Our target is the coat protein of Boloprevirus.

Target sequence: MITNMANLALVDKAATPVTHQFTPAPSANGLPRWVDKEHNGGIAIGYAQVSYRIKEPVNGNGLYRHSLDFVFPKVDTTVPARPVLAGISRAKVEFTFPDVLNDQERKDIVQMVHMTLFQGSASTLGDNIAVQAQPY

Starting minibinder: GSIDYEFDPKTGQIRANVNFDDGELYIAAIYPDKDGELRINIADLPEGEERDEVRDALVSLAEEVAEKYGLTIPEDIFIDN

The two are predicted to dock like this:
């Protein structure tokens, strides 16, 4: 459980795995945000980021929404003096929890989401997403 | 909605963080492209009226930053959606 903002250390799937440090950089509205300023060689338009938001229920429906948003710009440096954005990838994980759930029930769902991508070094759907290949 | 940004005077680039009214956080960028033309990239923003408002605000931001740093804005500004 994260109570104070500290670095978010995320490990990739390179042949030799690399740890990427996302440093705390809360948004202007105080939302939890972490930025990897080394992504794309430190080019500012290419910083990667992770953000977290809780949305309280609206209209009394008792639904809490949690979003975890990942942003990974890709920078084209073929003209080194003029780096440009080639594209922006976004990954979003959203949880919608009715207020009848307890902490353990929510934790179990979060764990199962984690395991649908990878289980340790083994892939579940993680490689399917990476190679863009639907299972059959 | 609000925008905060970082300007890098070495490259002429602006990295923007855009808060939408629904509380979602997106990114945008303003930078010279390979040919020196000014680009505003809003591809991370969802389509709609708020995206159009943010696009206009980013044009104004580019003008504000250029004035502050004594830079000239090209006549044409290209939008990447």

Every structure and binding outcome here is a computer prediction, and none has been measured.

We begin with p.Asp4Asn + p.Arg15Glu + p.Ala29Val. The binder's Asp4 hydrogen-bonds to the backbone of target Ala28, Arg15 to target Tyr47 and Gln49, and Ala29 rests on target Ile45. Against the starting design, our reference, predicted binding is far weaker. No reliable arrangement emerges. Reversing the charge at 15 or crowding 29 could be responsible, but we cannot separate the three mutations.

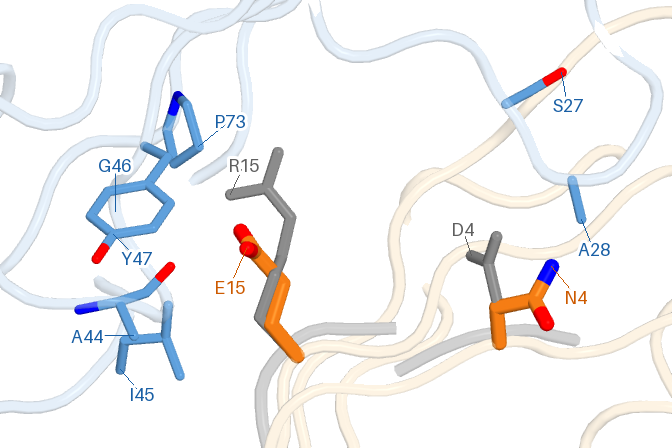
p.Arg15Glu and p.Asp4Asn overlaid on the earlier pose near target Ala28 and Tyr47, with old side chains gray, new ones orange and target residues blue. Throughout, dashed lines are the polar contacts of just the one model drawn; the discussion ignores those that don't recur across predictions.

Next comes p.Thr11Asp + p.Gln13Thr + p.Ile73Leu. Only Gln13 has a steady partner, target Ile45. Relative to the reference, these mutations make the predicted interaction weaker. The binder's placement becomes uncertain, so any explanation is tentative, but a charge at 11 may suit the greasy target surface nearby poorly.

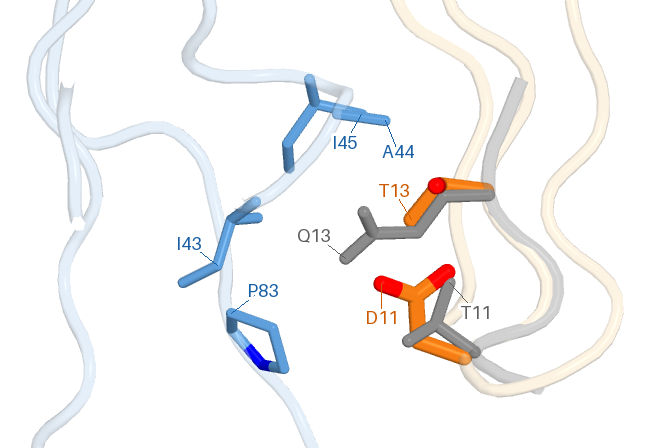
p.Gln13Thr and p.Thr11Asp overlaid on the earlier pose near target Ile43, Ile45 and Pro83.

Now p.Tyr26Phe takes the hydroxyl off a ring lying against target Arg90. Following this mutation, the modelled complex shows essentially unchanged binding, and we keep the reference. Phenylalanine lies against the same arginine, suggesting that the hydroxyl is dispensable.

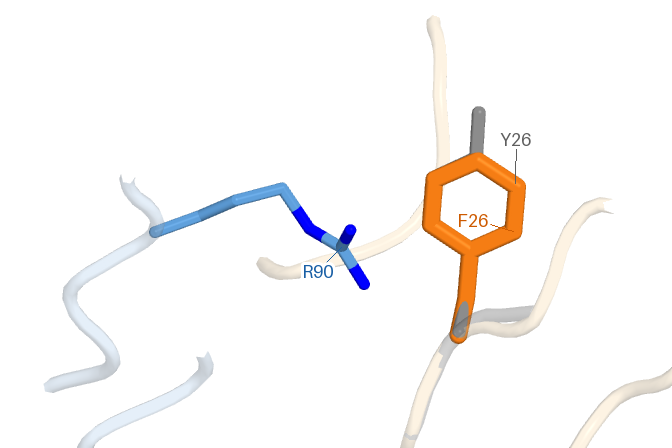
p.Tyr26Phe beside target Arg90.

The binder's Glu6 forms a salt bridge with target Lys37. If the binder takes on p.Glu6Ser, its engagement is expected to be preserved, and the reference stands. Serine finds no steady partner, so the bridge probably contributes little, as is common for charge pairs exposed to water.

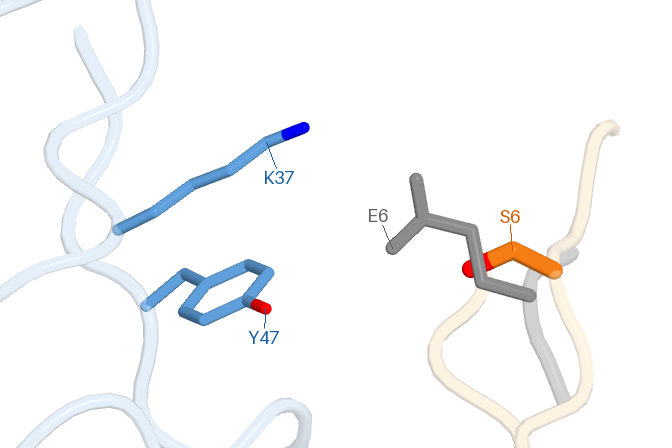
p.Glu6Ser near target Lys37 and Tyr47.

Consider p.Ile27Lys, where the isoleucine nestles against target Val71 and Ile88. In this variant, the predicted bond with the target is far weaker than in the reference. The binder has no dependable position. We can infer that this hydrophobic patch resists burying a charge, particularly a positive one near target Arg90.

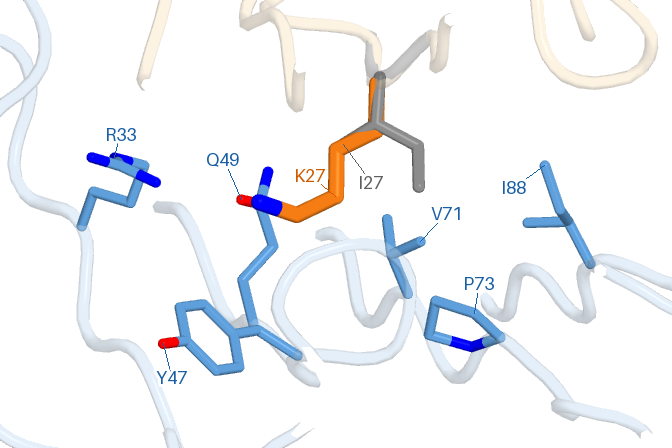
p.Ile27Lys overlaid on the earlier pose near target Val71, Pro73 and Ile88.

In p.Ser2His + p.Gln13Asn, the old serine grazes target Asn29 and the glutamine leans on target Ile45. Here the computed verdict is favorable, and this becomes our reference. His2 brushes target Ala28, while Asn13 keeps the Ile45 contact. The binder's Thr11 now reaches target Pro83, and Arg15 meets target Ala44 and Ile45. The shorter amide may let these surfaces settle closer, though neither mutation is tested alone.

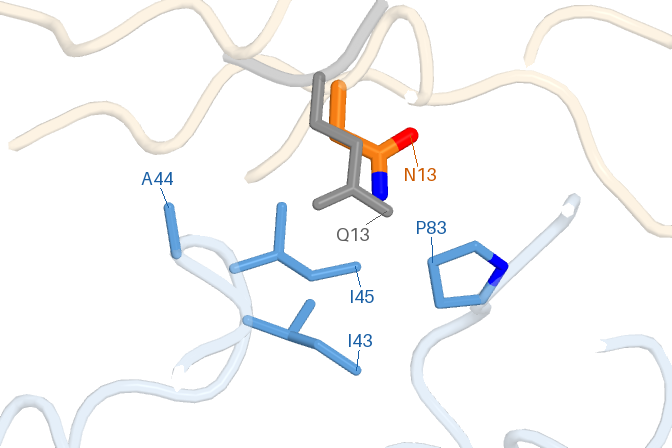
p.Gln13Asn near target Ala44, Ile45 and Pro83.

With p.Ala29Met we enlarge a side chain tucked against target Ile45 and Leu85. Versus the reference, predicted binding is much weaker. No convincing complex forms. Methionine is hydrophobic, so the likely problem is space, which also fits the earlier variant containing valine here.

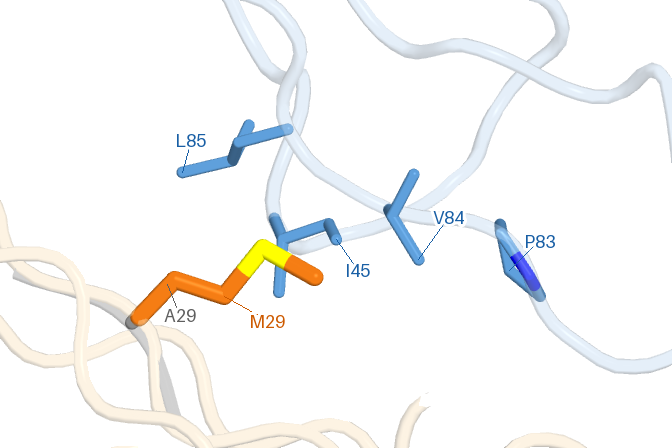
p.Ala29Met overlaid on the earlier pose near target Ile45 and Leu85.

Take p.Ile14Lys + p.Glu24Asp + p.Leu25Tyr. Ile14 skims target Ile45, and Glu24 pairs with target Arg53 and Lys92. Leu25 touches target Ser27 and Arg33, with a backbone hydrogen bond to Arg90. Relative to the reference, the trio makes the modelled interaction far weaker, with no trustworthy placement. A shorter acid, a bulkier ring or a new charge could each disturb the fit.

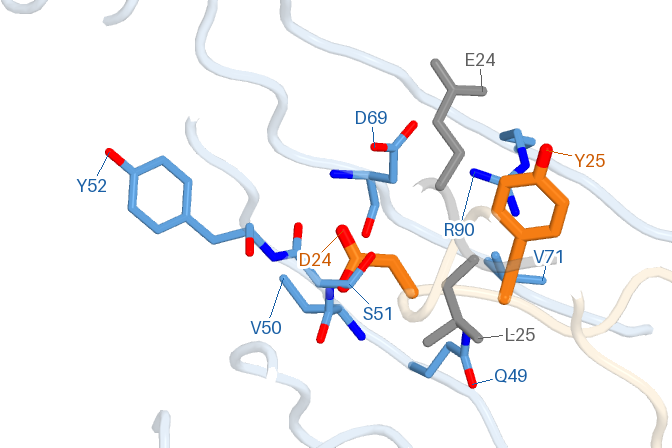
p.Leu25Tyr and p.Glu24Asp overlaid on the earlier pose near target Ser51, Asp69, Val71 and Arg90.

We turn to p.Arg15Asn + p.Asp22Glu + p.Glu24Phe. Arg15 hydrogen-bonds to target Ala44, Tyr47 and Gln49, while the two acids pair with target Lys55, Arg53 and Lys92. Following these mutations, the complex shows impaired binding in the prediction. The binder shifts: Asn15 bonds to target Arg33, Glu22 has no steady partner, and Phe24 lies on target Arg90. These contacts apparently cannot replace the lost polar network.

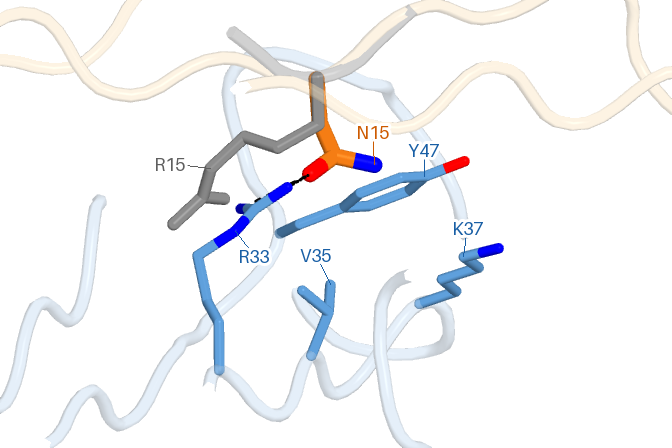
p.Arg15Asn near target Arg33 and Tyr47, with the old binder overlaid on the new pose.

Thr11 sits in a binder loop, touching target Pro83. If the binder takes on p.Thr11Tyr, its engagement is predicted to be enhanced, so we carry this forward as the reference. Tyrosine spans target Ile43, Ala81 and Pro83, and the binder's Asp8 gains contact with target Ala44. The broad ring probably covers nonpolar surface that threonine cannot reach.

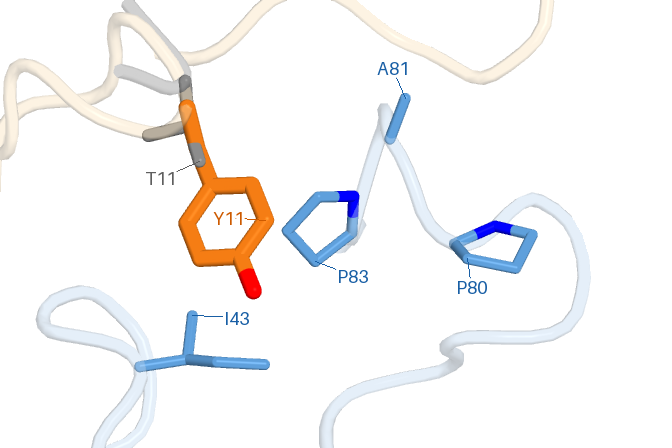
p.Thr11Tyr among target Ile43, Ala81 and Pro83.

Next, p.Asn19Glu replaces a residue in glancing contact with target Asn29. In this variant, the computed bond is about as strong as in the reference, which we retain. Glutamate rests against that asparagine and hydrogen-bonds to it, but perhaps only trades away an equally good bond to water.

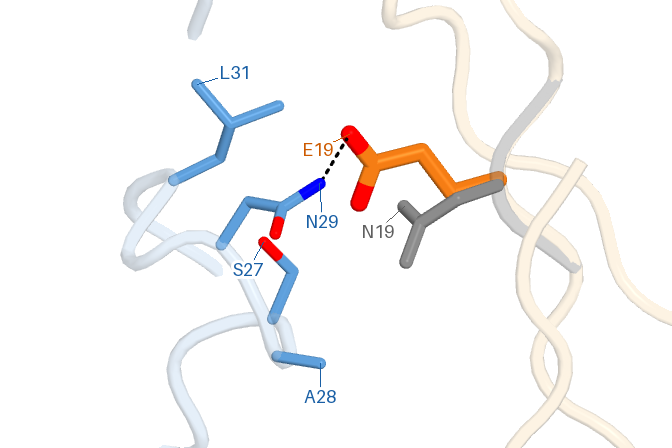
p.Asn19Glu beside target Ser27 and Asn29.

Looking at p.Glu47Pro, in a binder loop with no steady target contact, the predicted verdict is neutral, and the reference stays. Proline makes no lasting contact either, and the loop seems to tolerate its rigidity.

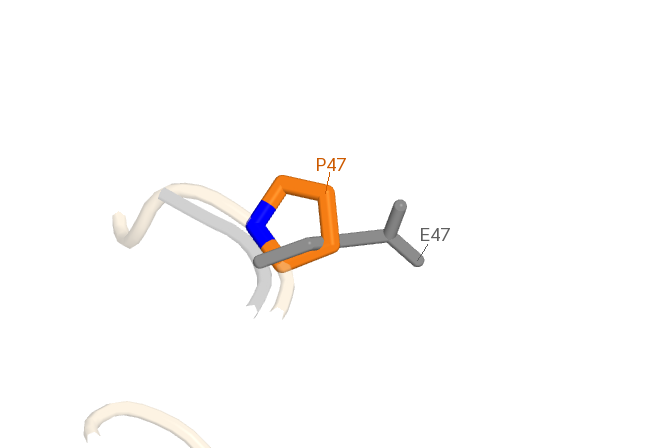
p.Glu47Pro, with no target residue close enough to draw.

Now p.Asn17Tyr replaces a hydrogen-bond partner of target Arg33. Compared with the reference, expected binding is much weaker. The binder cannot be placed with any certainty. A large ring probably does not fit where the compact amide meets the arginine.

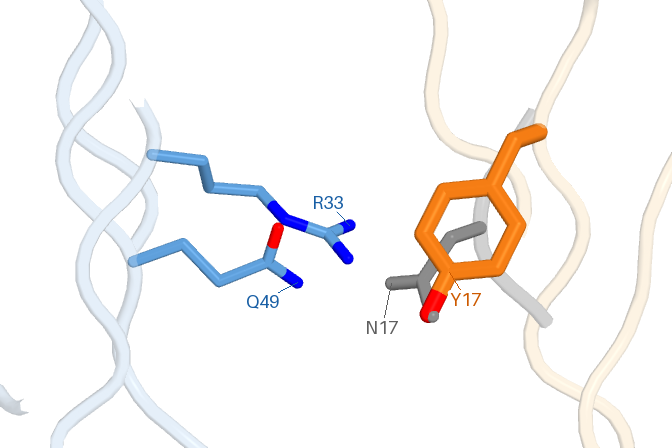
p.Asn17Tyr near target Arg33 and Gln49.

In p.Arg15Lys + p.Asp35Ser, we alter the arginine bonded to target Ala44, Tyr47 and Gln49, and an aspartate that just reaches target Arg82. Relative to the reference, the pair makes the predicted interaction far weaker, leaving no credible arrangement. Lysine keeps the charge but lacks arginine's flat array of hydrogen-bond donors. That is a plausible cause, although Ser35 may contribute.

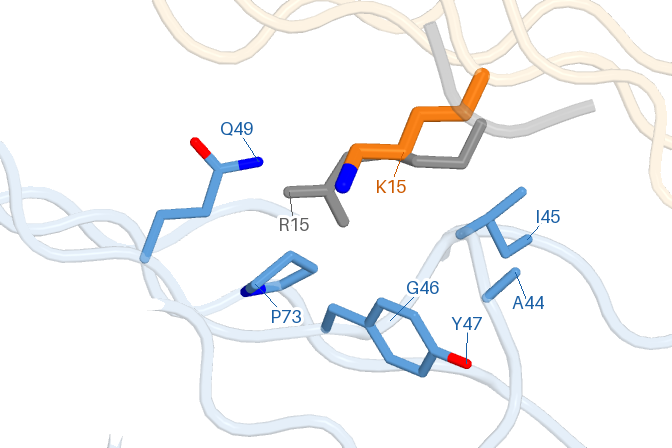
p.Arg15Lys near target Ala44, Tyr47 and Gln49.

Then we have p.Arg15Val + p.Tyr26Leu + p.Tyr31Ile. Besides that same arginine, this replaces the ring on target Arg90 and the ring covering target Ile45, Val84 and Leu85. Following these mutations, the modelled complex shows severely impaired binding and no well-defined geometry. Losing hydrogen bonds and two broad surfaces together is probably too much.

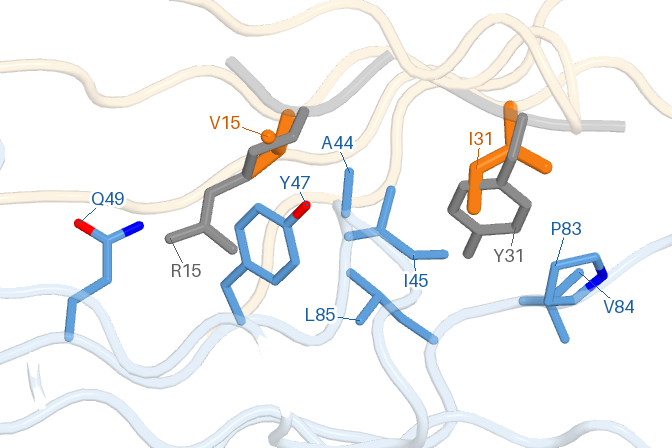
p.Arg15Val and p.Tyr31Ile near target Ile45, Tyr47, Val84 and Leu85.

The binder's Asn41 lies against target Leu85. If the binder takes on p.Asn41Ser, its engagement is expected to be greatly impaired. Serine only grazes target Leu85 and Ile88. Farther away, the binder's Arg15 loses its hydrogen bond to target Tyr47 and Glu24 its bridge to target Lys55, though other contacts appear. Asparagine's extra bulk may help seat the whole binder.

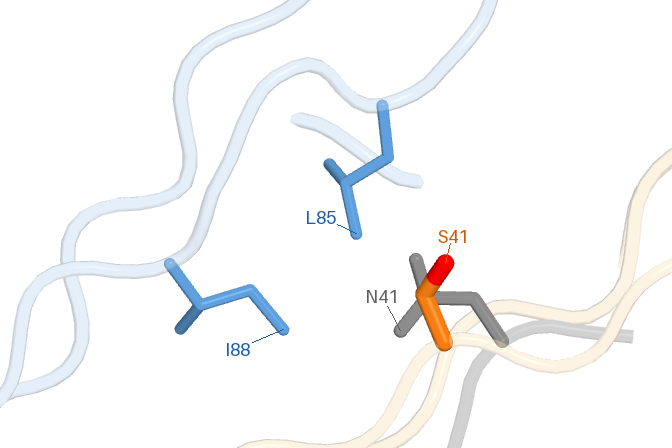
p.Asn41Ser beside target Leu85 and Ile88.

Consider p.Asn13Asp + p.Asp35Glu, where the asparagine rests on target Ile45 and the aspartate skims target Arg82. In this variant, the predicted bond is far weaker than in the reference. Asp13 merely brushes target Ala44, and Glu35 has no steady contact. A charge beside the hydrophobic isoleucine may be costly, but we cannot isolate that effect.

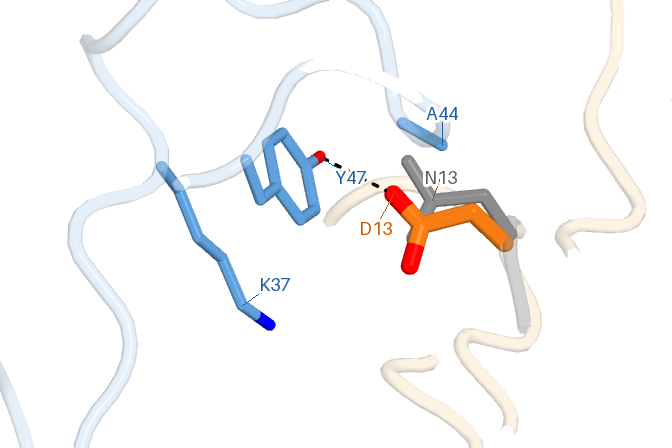
p.Asn13Asp near target Lys37, Ala44 and Tyr47, with the old binder overlaid on the new pose.

In p.Asn19Glu + p.Ala43Ser + p.Ile77Thr, Asn19 again starts out grazing target Asn29, and the other two have no steady partners. The computed verdict is favorable, making this the reference. Glu19 hydrogen-bonds to target Ser27 and Asn29, Ser43 lightly touches target Ile88, and Thr77 makes no steady contact. Since Glu19 alone was neutral, the gain seems to need at least one companion, and the contacts do not tell us which.

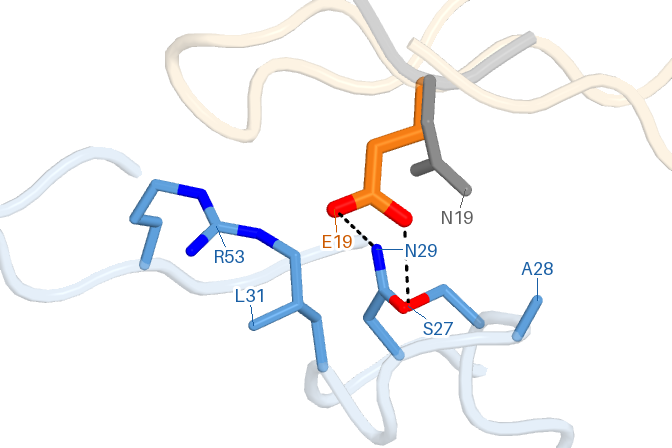
p.Asn19Glu near target Ser27, Asn29 and Leu31.

Now take p.Asn13Trp + p.Gly36Tyr. Asn13 contacts target Ile45, and Gly36 sits at the fringe of target Arg82. Versus the reference, predicted binding is much weaker. Trp13 finds no steady partner. Tyr36 settles on target Arg82, but the binder's Lys34 loses target Thr78 and Val84. Either bulky ring could be displacing useful contacts.

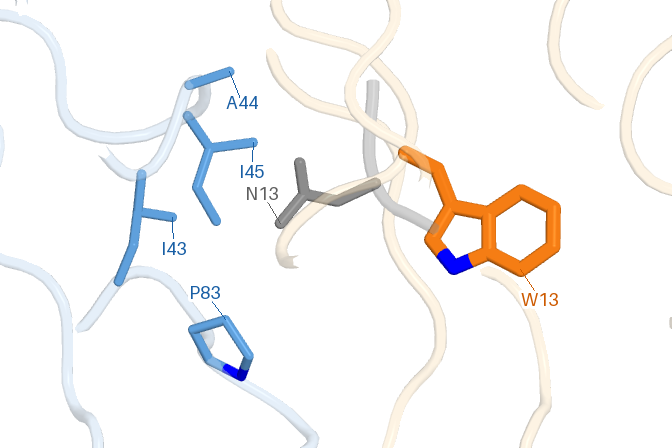
p.Asn13Trp near target Ile43, Ile45 and Pro83.

Our best design therefore carries p.Ser2His + p.Thr11Tyr + p.Gln13Asn + p.Asn19Glu + p.Ala43Ser + p.Ile77Thr. Its interface is modelled with confidence, and its predicted binding is far better than at the start.

Final sequence: GHIDYEFDPKYGNIRANVEFDDGELYIAAIYPDKDGELRINISDLPEGEERDEVRDALVSLAEEVAEKYGLTIPEDTFIDN

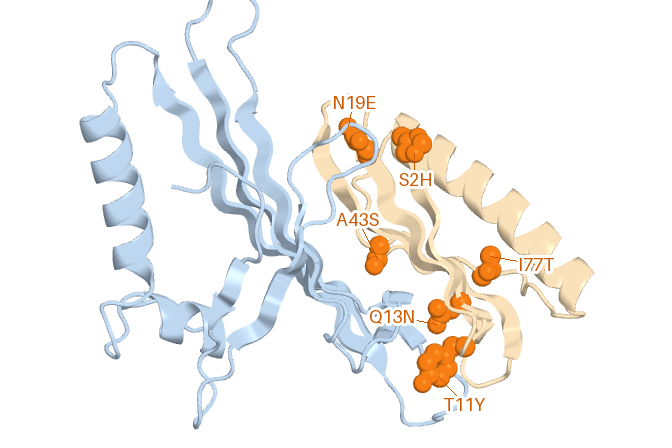
The final complex, with the target pale blue, the binder pale orange and side chains that differ from the start as orange spheres.

So what does this target want? The predictions favor a closely fitted hydrophobic center: binder Ile27 against target Val71, Pro73 and Ile88, a small Ala29 against target Ile45, and Asn41 against target Leu85. They favor tyrosine at binder position 11, over target Ile43 and Pro83, while either tyrosine or phenylalanine serves at 26.

Around that center, they favor a compact Asn17 for target Arg33. On less direct evidence, from combined mutations, they also favor the binder's Arg15 for target Tyr47 and Gln49, a neutral Asn13 and an aromatic Tyr31 beside target Ile45, and Glu24 for target Lys55 and Lys92. The binder's Lys34 and Asp44 form salt bridges with target Asp76 and Arg90, but remain untested.

Binder positions 6 and 47 appear forgiving. The changes to avoid, by these predictions, are a positive charge at 27, added bulk at 17 or 29, a smaller residue at 41 and, more tentatively, replacing Arg15 or putting an acid or a large ring at 13.